Researcher: The target is a DUF3081 domain-containing protein from Gammaproteobacteria: MEKEHKIDVKQALRVFDKATREGEKRDDGWHYRGLTCSTDFDGYTVFISDGRAQLTVFFHNKYTVDYGNPLELQEFVDLLAKIDRADS

The starting design is a 72-residue minibinder: MKIIITKSELRRIFGRIMRKKMYDFIRENPDILSDDDRLFIIVTFEANFDRRFEAFLEFLKKNGSGIEAIPD

Here is the predicted structure of the unmutated complex.
Amino acid sequence: MEKEHKIDVKQALRVFDKATREGEKRDDGWHYRGLTCSTDFDGYTVFISDGRAQLTVFFHNKYTVDYGNPLELQEFVDLLAKIDRADS
Amino acid sequence: MKIIITKSELRRIFGRIMRKKMYDFIRENPDILSDDDRLFIIVTFEANFDRRFEAFLEFLKKNGSGIEAIPD
Repeated sequence: MEKEHKIDVKQALRVFDKATREGEKRDDGWHYRGLTCSTDFDGYTVFISDGRAQLTVFFHNKYTVDYGNPLELQEFVDLLAKIDRADS
Repeated sequence: MKIIITKSELRRIFGRIMRKKMYDFIRENPDILSDDDRLFIIVTFEANFDRRFEAFLEFLKKNGSGIEAIPD
């Protein structure tokens, strides 16, 4: 289950906030430090991807994550943590 | 009577009103909104702000509001 892979939702949302504030807005979302970040049409769902893993965040701390293998997930989690720790 | 306002000033007023409504909702509901819920609401609000402002401008234009937004 993807939920057992310890996505820190608060961290992901902090990273999303940075991406929408500092990132480059393109047709498919905000591009920031290797991430593409967007919302659905209504703004009730958050999408964060590094091109290999894709995190989908819903209201009330719910999420799914899709990835090809455990290394891709680990690299994605590490990237979120790196961006969260970075000062801009 | 028609009210003439720059797009920038209308955006500022719209933003002030909408942010106040958002923060009031968050403040008034501490028992049902977690810290993660509040963060979600805020970051998605800001991510969609410009799209919603443009929708608001189209609404004003379509409905003969008496407000005309002009370029800066």

Where do they meet?

Modeller: The binder's second helix lies across a site made of a target helix bearing Lys10, Leu13, Phe16 and Asp17, strands bearing Trp30, Val46 and Phe59, and loops around Phe41 and His60. All structures and outcomes here are predicted, not measured.

Researcher: What does F40V do in that second helix?

Modeller: It scores below the starting design. Binder Phe40 nestles among target Leu13, Tyr44, Val46, Val57, Phe58 and Phe59, whereas with valine the binder cannot be placed reliably. Valine is probably too small to fill this hydrophobic pocket, and Phe40 stays.

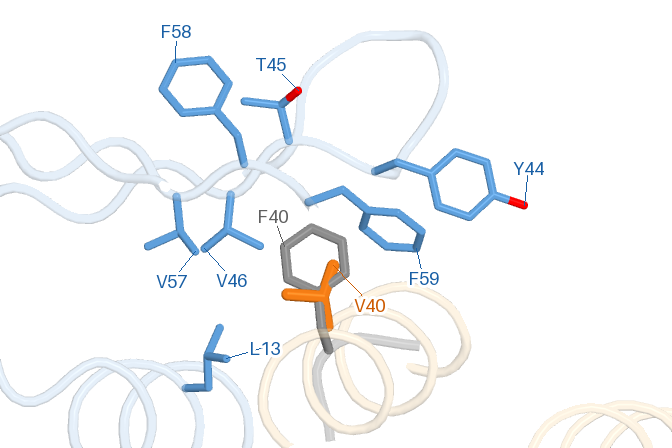
F40V, with the old side chain gray, the new one orange, and target residues including Leu13, Tyr44 and Phe59 blue. Throughout, dashed lines are the polar contacts of just the one model drawn; the text follows the consensus of the predictions, so the two can differ.

Researcher: And A47T, two turns along?

Modeller: Predicted binding is sharply reduced, so the mutation is dropped. Binder Ala47 rests against target Phe16 and Trp30, and the threonine candidate has no dependable bound arrangement. That suggests too little room for a branched side chain.

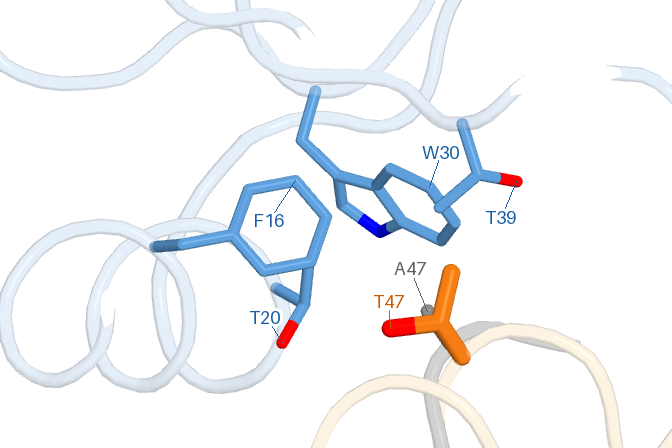
A47T beside target Phe16, Thr20, Trp30 and Thr39.

Researcher: What about A55N, farther down the helix?

Modeller: Predicted binding is essentially unchanged. Neither alanine nor asparagine keeps in contact with the target, so the added amide seems to find no partner. The starting design remains the current lead.

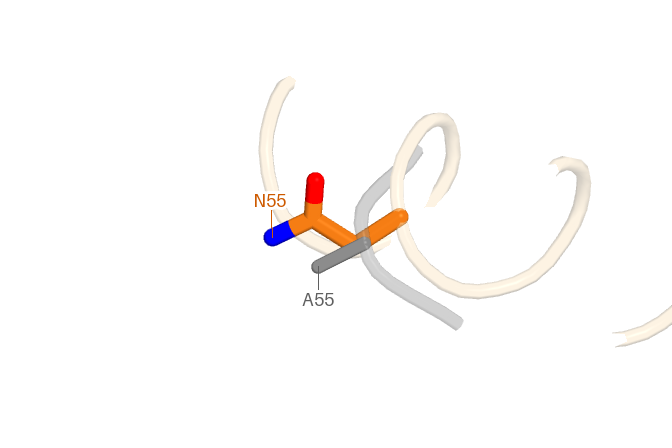
A55N, with no target residue near enough to draw.

Researcher: How does D36N fare, early in the same helix?

Modeller: It is predicted to stabilize the complex, and this candidate becomes the current lead. Both side chains touch target Lys10 and Asn61, but the aspartate's salt bridge to Lys10 gives way to a hydrogen bond with Asn61. Elsewhere, binder Asn48 loses its hydrogen bond to target Thr39. A neutral amide, able to donate as well as accept hydrogen bonds, may suit this spot better than a charge.

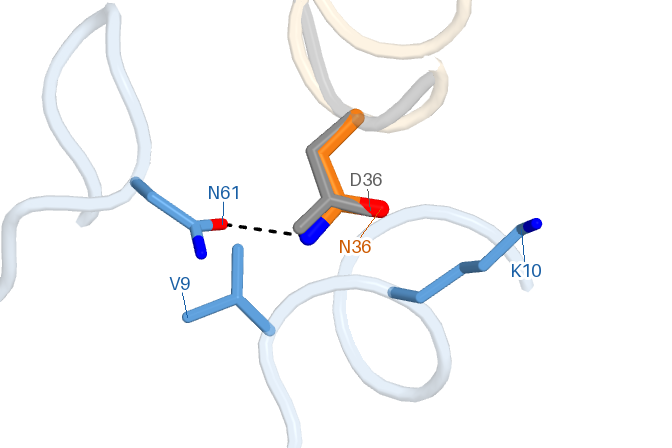
D36N with target Val9, Lys10 and Asn61.

Researcher: What happens with L39Y, a turn further on?

Modeller: It scores about level with the current lead and is not kept. Binder Leu39 touches target Leu13. Tyrosine preserves that contact, reaches target Lys10 and Arg14, and hydrogen-bonds to Asp17, while binder Leu33 picks up target Phe59. The contacts alone don't explain the lack of gain.

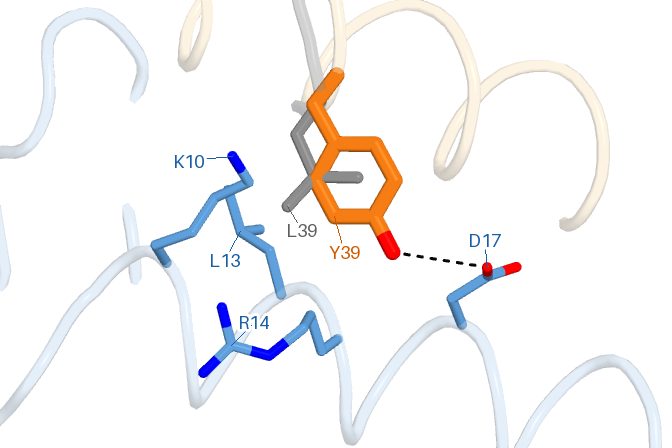
L39Y alongside target Lys10, Leu13, Arg14 and Asp17.

Researcher: And R52L, later in the helix?

Modeller: That mutation is predicted to be harmful, so arginine stays. Binder Arg52 donates a hydrogen bond to the backbone of target Asp42. Leucine's shorter, nonpolar side chain cannot do so and finds no lasting contact, which probably accounts for the drop.

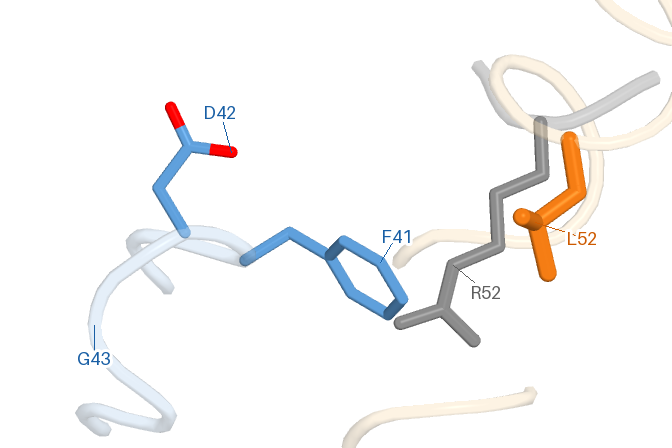
R52L near target Phe41, Asp42 and Gly43.

Researcher: What does A47T do with Asn36 in the binder?

Modeller: It scores far below the current lead and is discarded. Alanine's fit against target Phe16 and Trp30 again gives way to an uncertain placement of the binder. The change at binder position 36 apparently does nothing to relieve the suspected crowding.

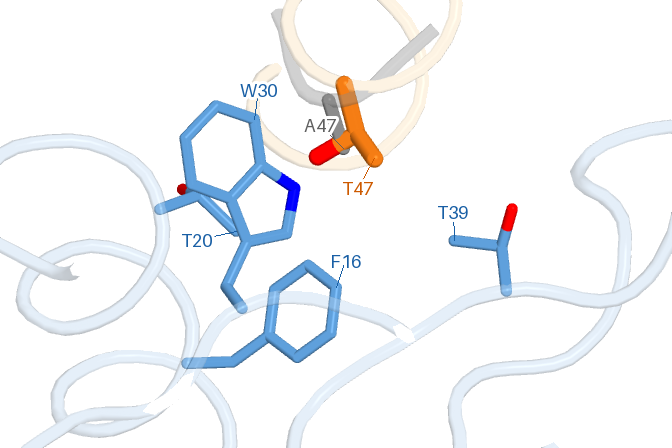
A47T and target residues Phe16, Thr20, Trp30 and Thr39.

Researcher: How about A55W?

Modeller: Predicted binding is improved, and Trp55 joins Asn36 in the current lead. Where alanine had no consistent partner, tryptophan lies against target Phe41. Its large aromatic ring plausibly spans a gap to this loop that neither alanine nor asparagine can cross.

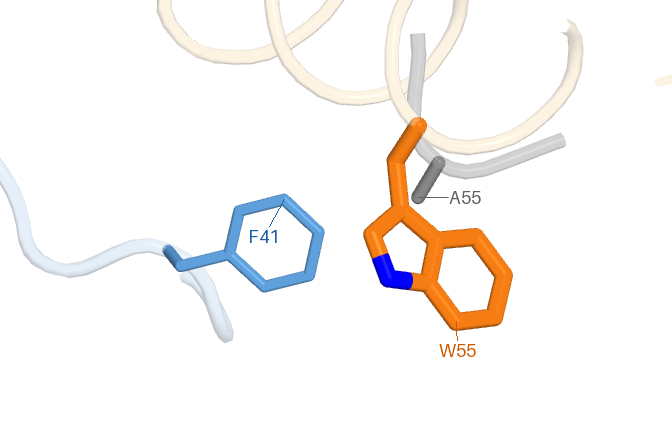
A55W with target Phe41.

Researcher: What comes of E46R, a charge reversal in the middle of the helix?

Modeller: It is predicted to destabilize the complex, so Glu46 stays. The glutamate has no persistent target contact, while arginine forms a salt bridge with target Asp17. However, binder Asn36 loses touch with target Lys10, and binder Asn48 loses the packing and backbone hydrogen bond it has with target Phe41 in the current lead. The new pairing may shift the helix at the expense of those interactions.

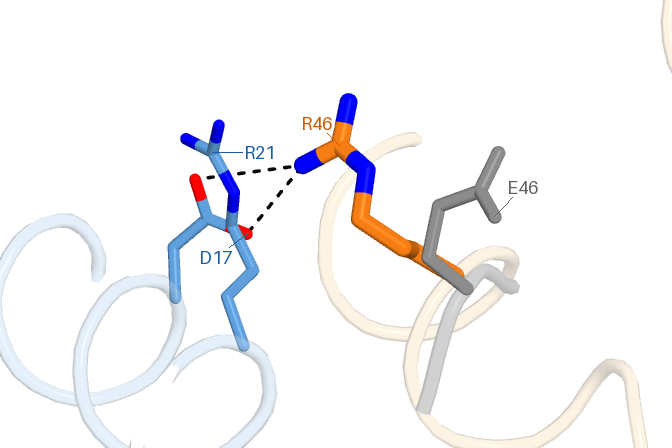
E46R near target Asp17 and Arg21.

Researcher: And A47Q, next door?

Modeller: This candidate scores far below the current lead and is set aside. Binder Ala47 now sits against target Phe16, Thr20 and Trp30, and glutamine yields no trustworthy model of the complex. Together with threonine, it suggests that this snug, largely aromatic spot tolerates added bulk or polarity poorly.

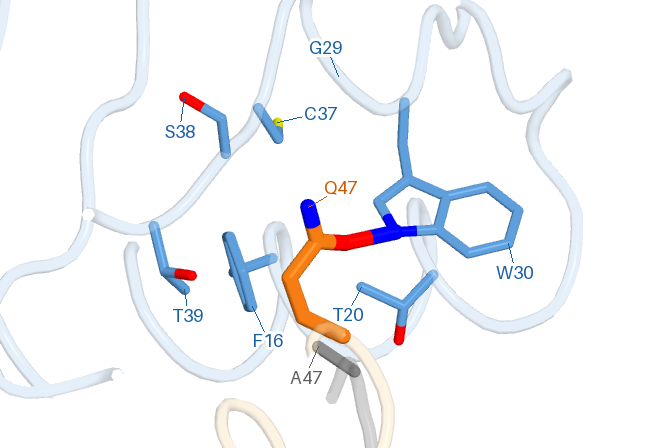
A47Q among target residues including Phe16, Thr20, Trp30 and Thr39.

Researcher: What does V43L do, one turn earlier?

Modeller: It is predicted to be harmless, but brings no gain and is not carried forward. Binder Val43 contacts target Phe16 and Asp17, and leucine adds Leu13. Binder Thr44 also gains a hydrogen bond to the backbone of target Gly43, while binder Ala47 loses target Thr20. Either aliphatic side chain seems to fit, perhaps because these adjustments offset each other.

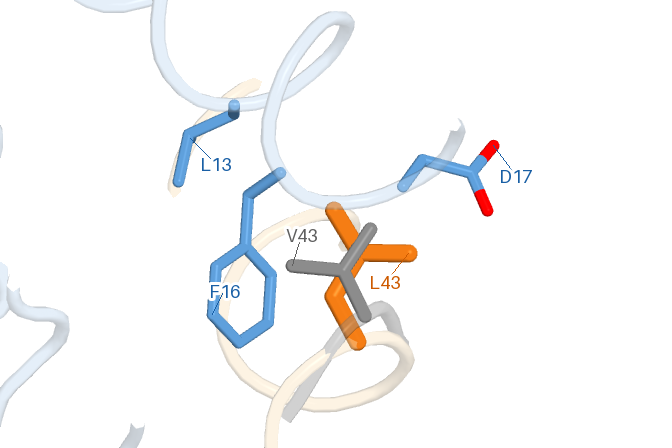
V43L beside target Leu13, Phe16 and Asp17.

Researcher: How does L39Y fare now that the binder carries Trp55?

Modeller: Predicted binding is again about the same, and leucine is retained. Tyrosine extends the contact from target Leu13 to Lys10, Arg14 and Asp17, hydrogen-bonding to the aspartate. Possibly those polar side chains are as well served by water, so covering them earns little.

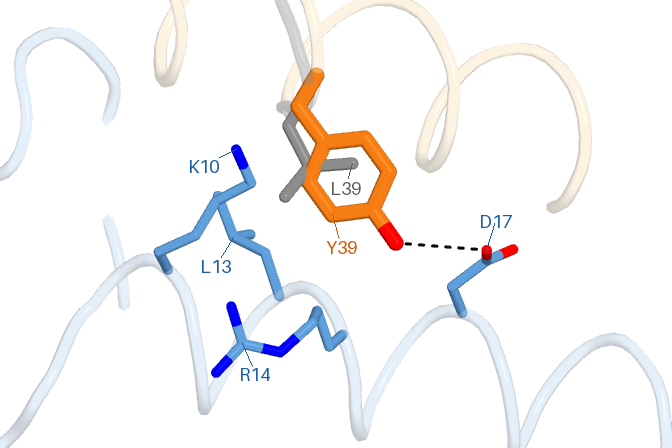
L39Y with target Lys10, Leu13, Arg14 and Asp17.

Researcher: And R52L on this same lead?

Modeller: Here it is predicted to be very harmful, and it is rejected. Binder Arg52 now leans on target Phe41 and hydrogen-bonds to the backbone of both Phe41 and Asp42. Leucine keeps none of this, and binder Phe40, Thr44 and Ala47 lose contact with target Thr45, Gly43 and Thr20, respectively. The arginine's hold on the loop may help seat the rest of the helix.

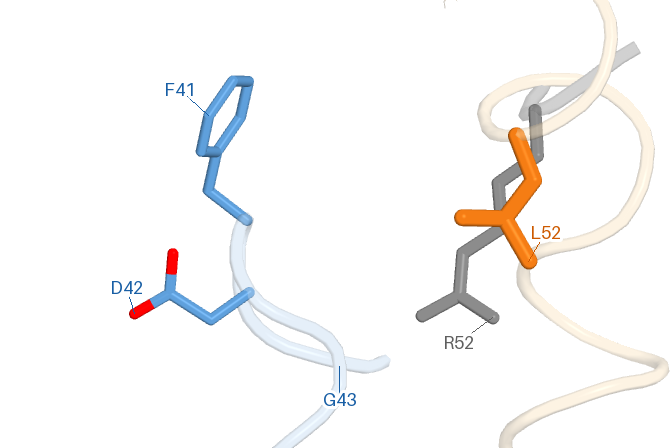
R52L alongside target Phe41, Asp42 and Gly43.

Researcher: What about F25Y, in the binder's first helix?

Modeller: It scores above the current lead and takes its place. Neither phenylalanine nor tyrosine maintains a target contact, so the interface offers no explanation. The added hydroxyl might favor the binder's own fold, but that is conjecture.

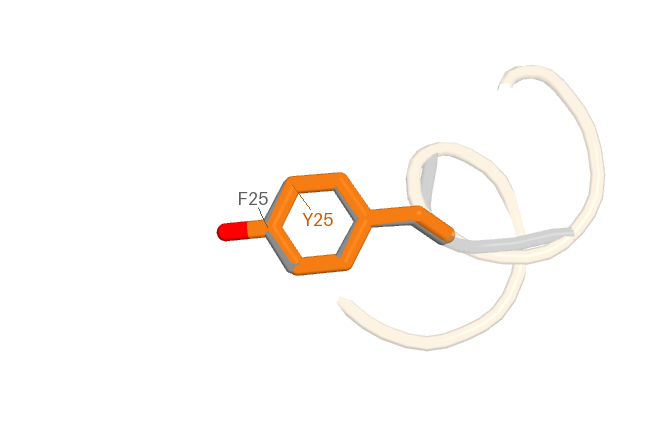
F25Y, with no target residue close enough to show.

Researcher: Back in the second helix, what does N48R do?

Modeller: Predicted binding is reduced, so asparagine stays. Binder Asn48 touches target Phe41 and hydrogen-bonds to the backbone of Asp40 and Phe41. Arginine spreads over target Thr39, Phe41, Asp42 and Gly43 without those bonds. Binder Arg52 trades its hydrogen bond to the backbone of target Asp42 for a salt bridge with that residue, and binder Arg51 loses its bond to the backbone of target Thr39. The longer side chain seems to disrupt a network that the compact amide supports.

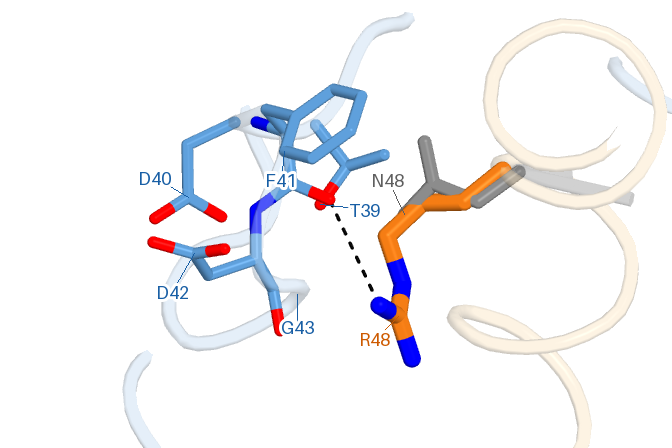
N48R with target Thr39, Asp40, Phe41, Asp42 and Gly43.

Researcher: And T6K, in the binder's first strand?

Modeller: The candidate scores much like the current lead, and threonine is kept. Neither residue engages the target steadily, so the new charge is probably too remote to matter.

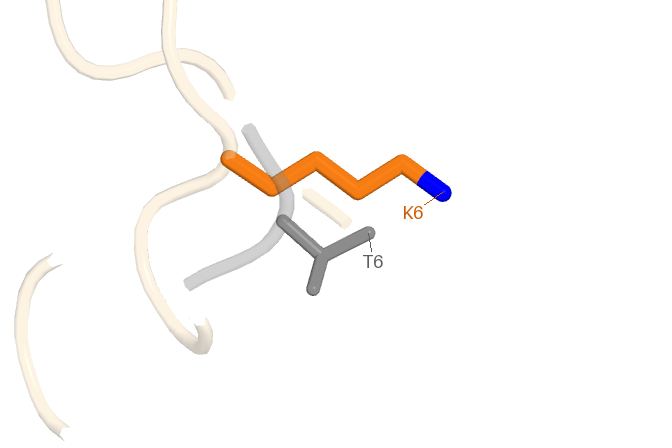
T6K, with no target residue within drawing range.

Researcher: Which design comes out best overall?

Modeller: The one carrying F25Y/D36N/A55W, which scores far above the start and has a confidently predicted interface: MKIIITKSELRRIFGRIMRKKMYDYIRENPDILSDNDRLFIIVTFEANFDRRFEWFLEFLKKNGSGIEAIPD

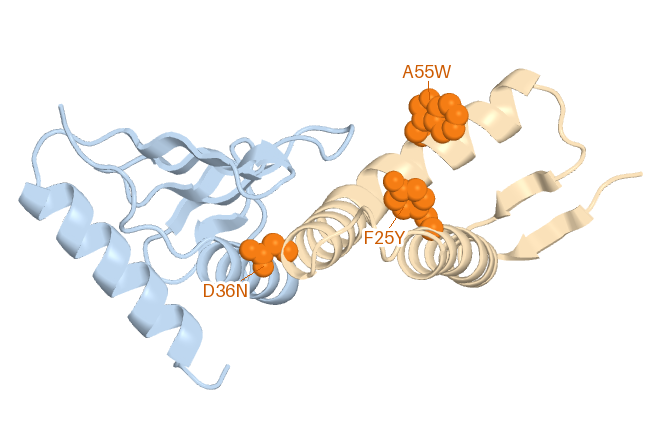
The whole final complex, with the target pale blue, the binder pale orange and the F25Y/D36N/A55W side chains as orange spheres.

Researcher: So what does this target want from a binder?

Modeller: The predictions favor a helix with a large aromatic, Phe40, in the target's hydrophobic pocket and a tiny Ala47 against target Phe16 and Trp30. Binder positions 39 and 43 are more forgiving, accepting tyrosine and leucine respectively. Early in the helix, neutral Asn36 is preferred to aspartate beside target Asn61. Nearby, binder Asp37 hydrogen-bonds to target His60 and binder Ile41 touches target Phe59, though neither is varied here.

At the target's Phe41 loop, the predictions favor side chains that hydrogen-bond to its backbone, as binder Asn48, Arg51 and Arg52 do, plus a large ring at binder position 55. Binder Tyr25 is predicted to be helpful without direct contact. The changes to avoid in the binder are shrinking Phe40, putting larger polar residues at 47, replacing Arg52 with a nonpolar residue, and placing arginine at 46 or 48, where new contacts come with the loss of existing backbone hydrogen bonds.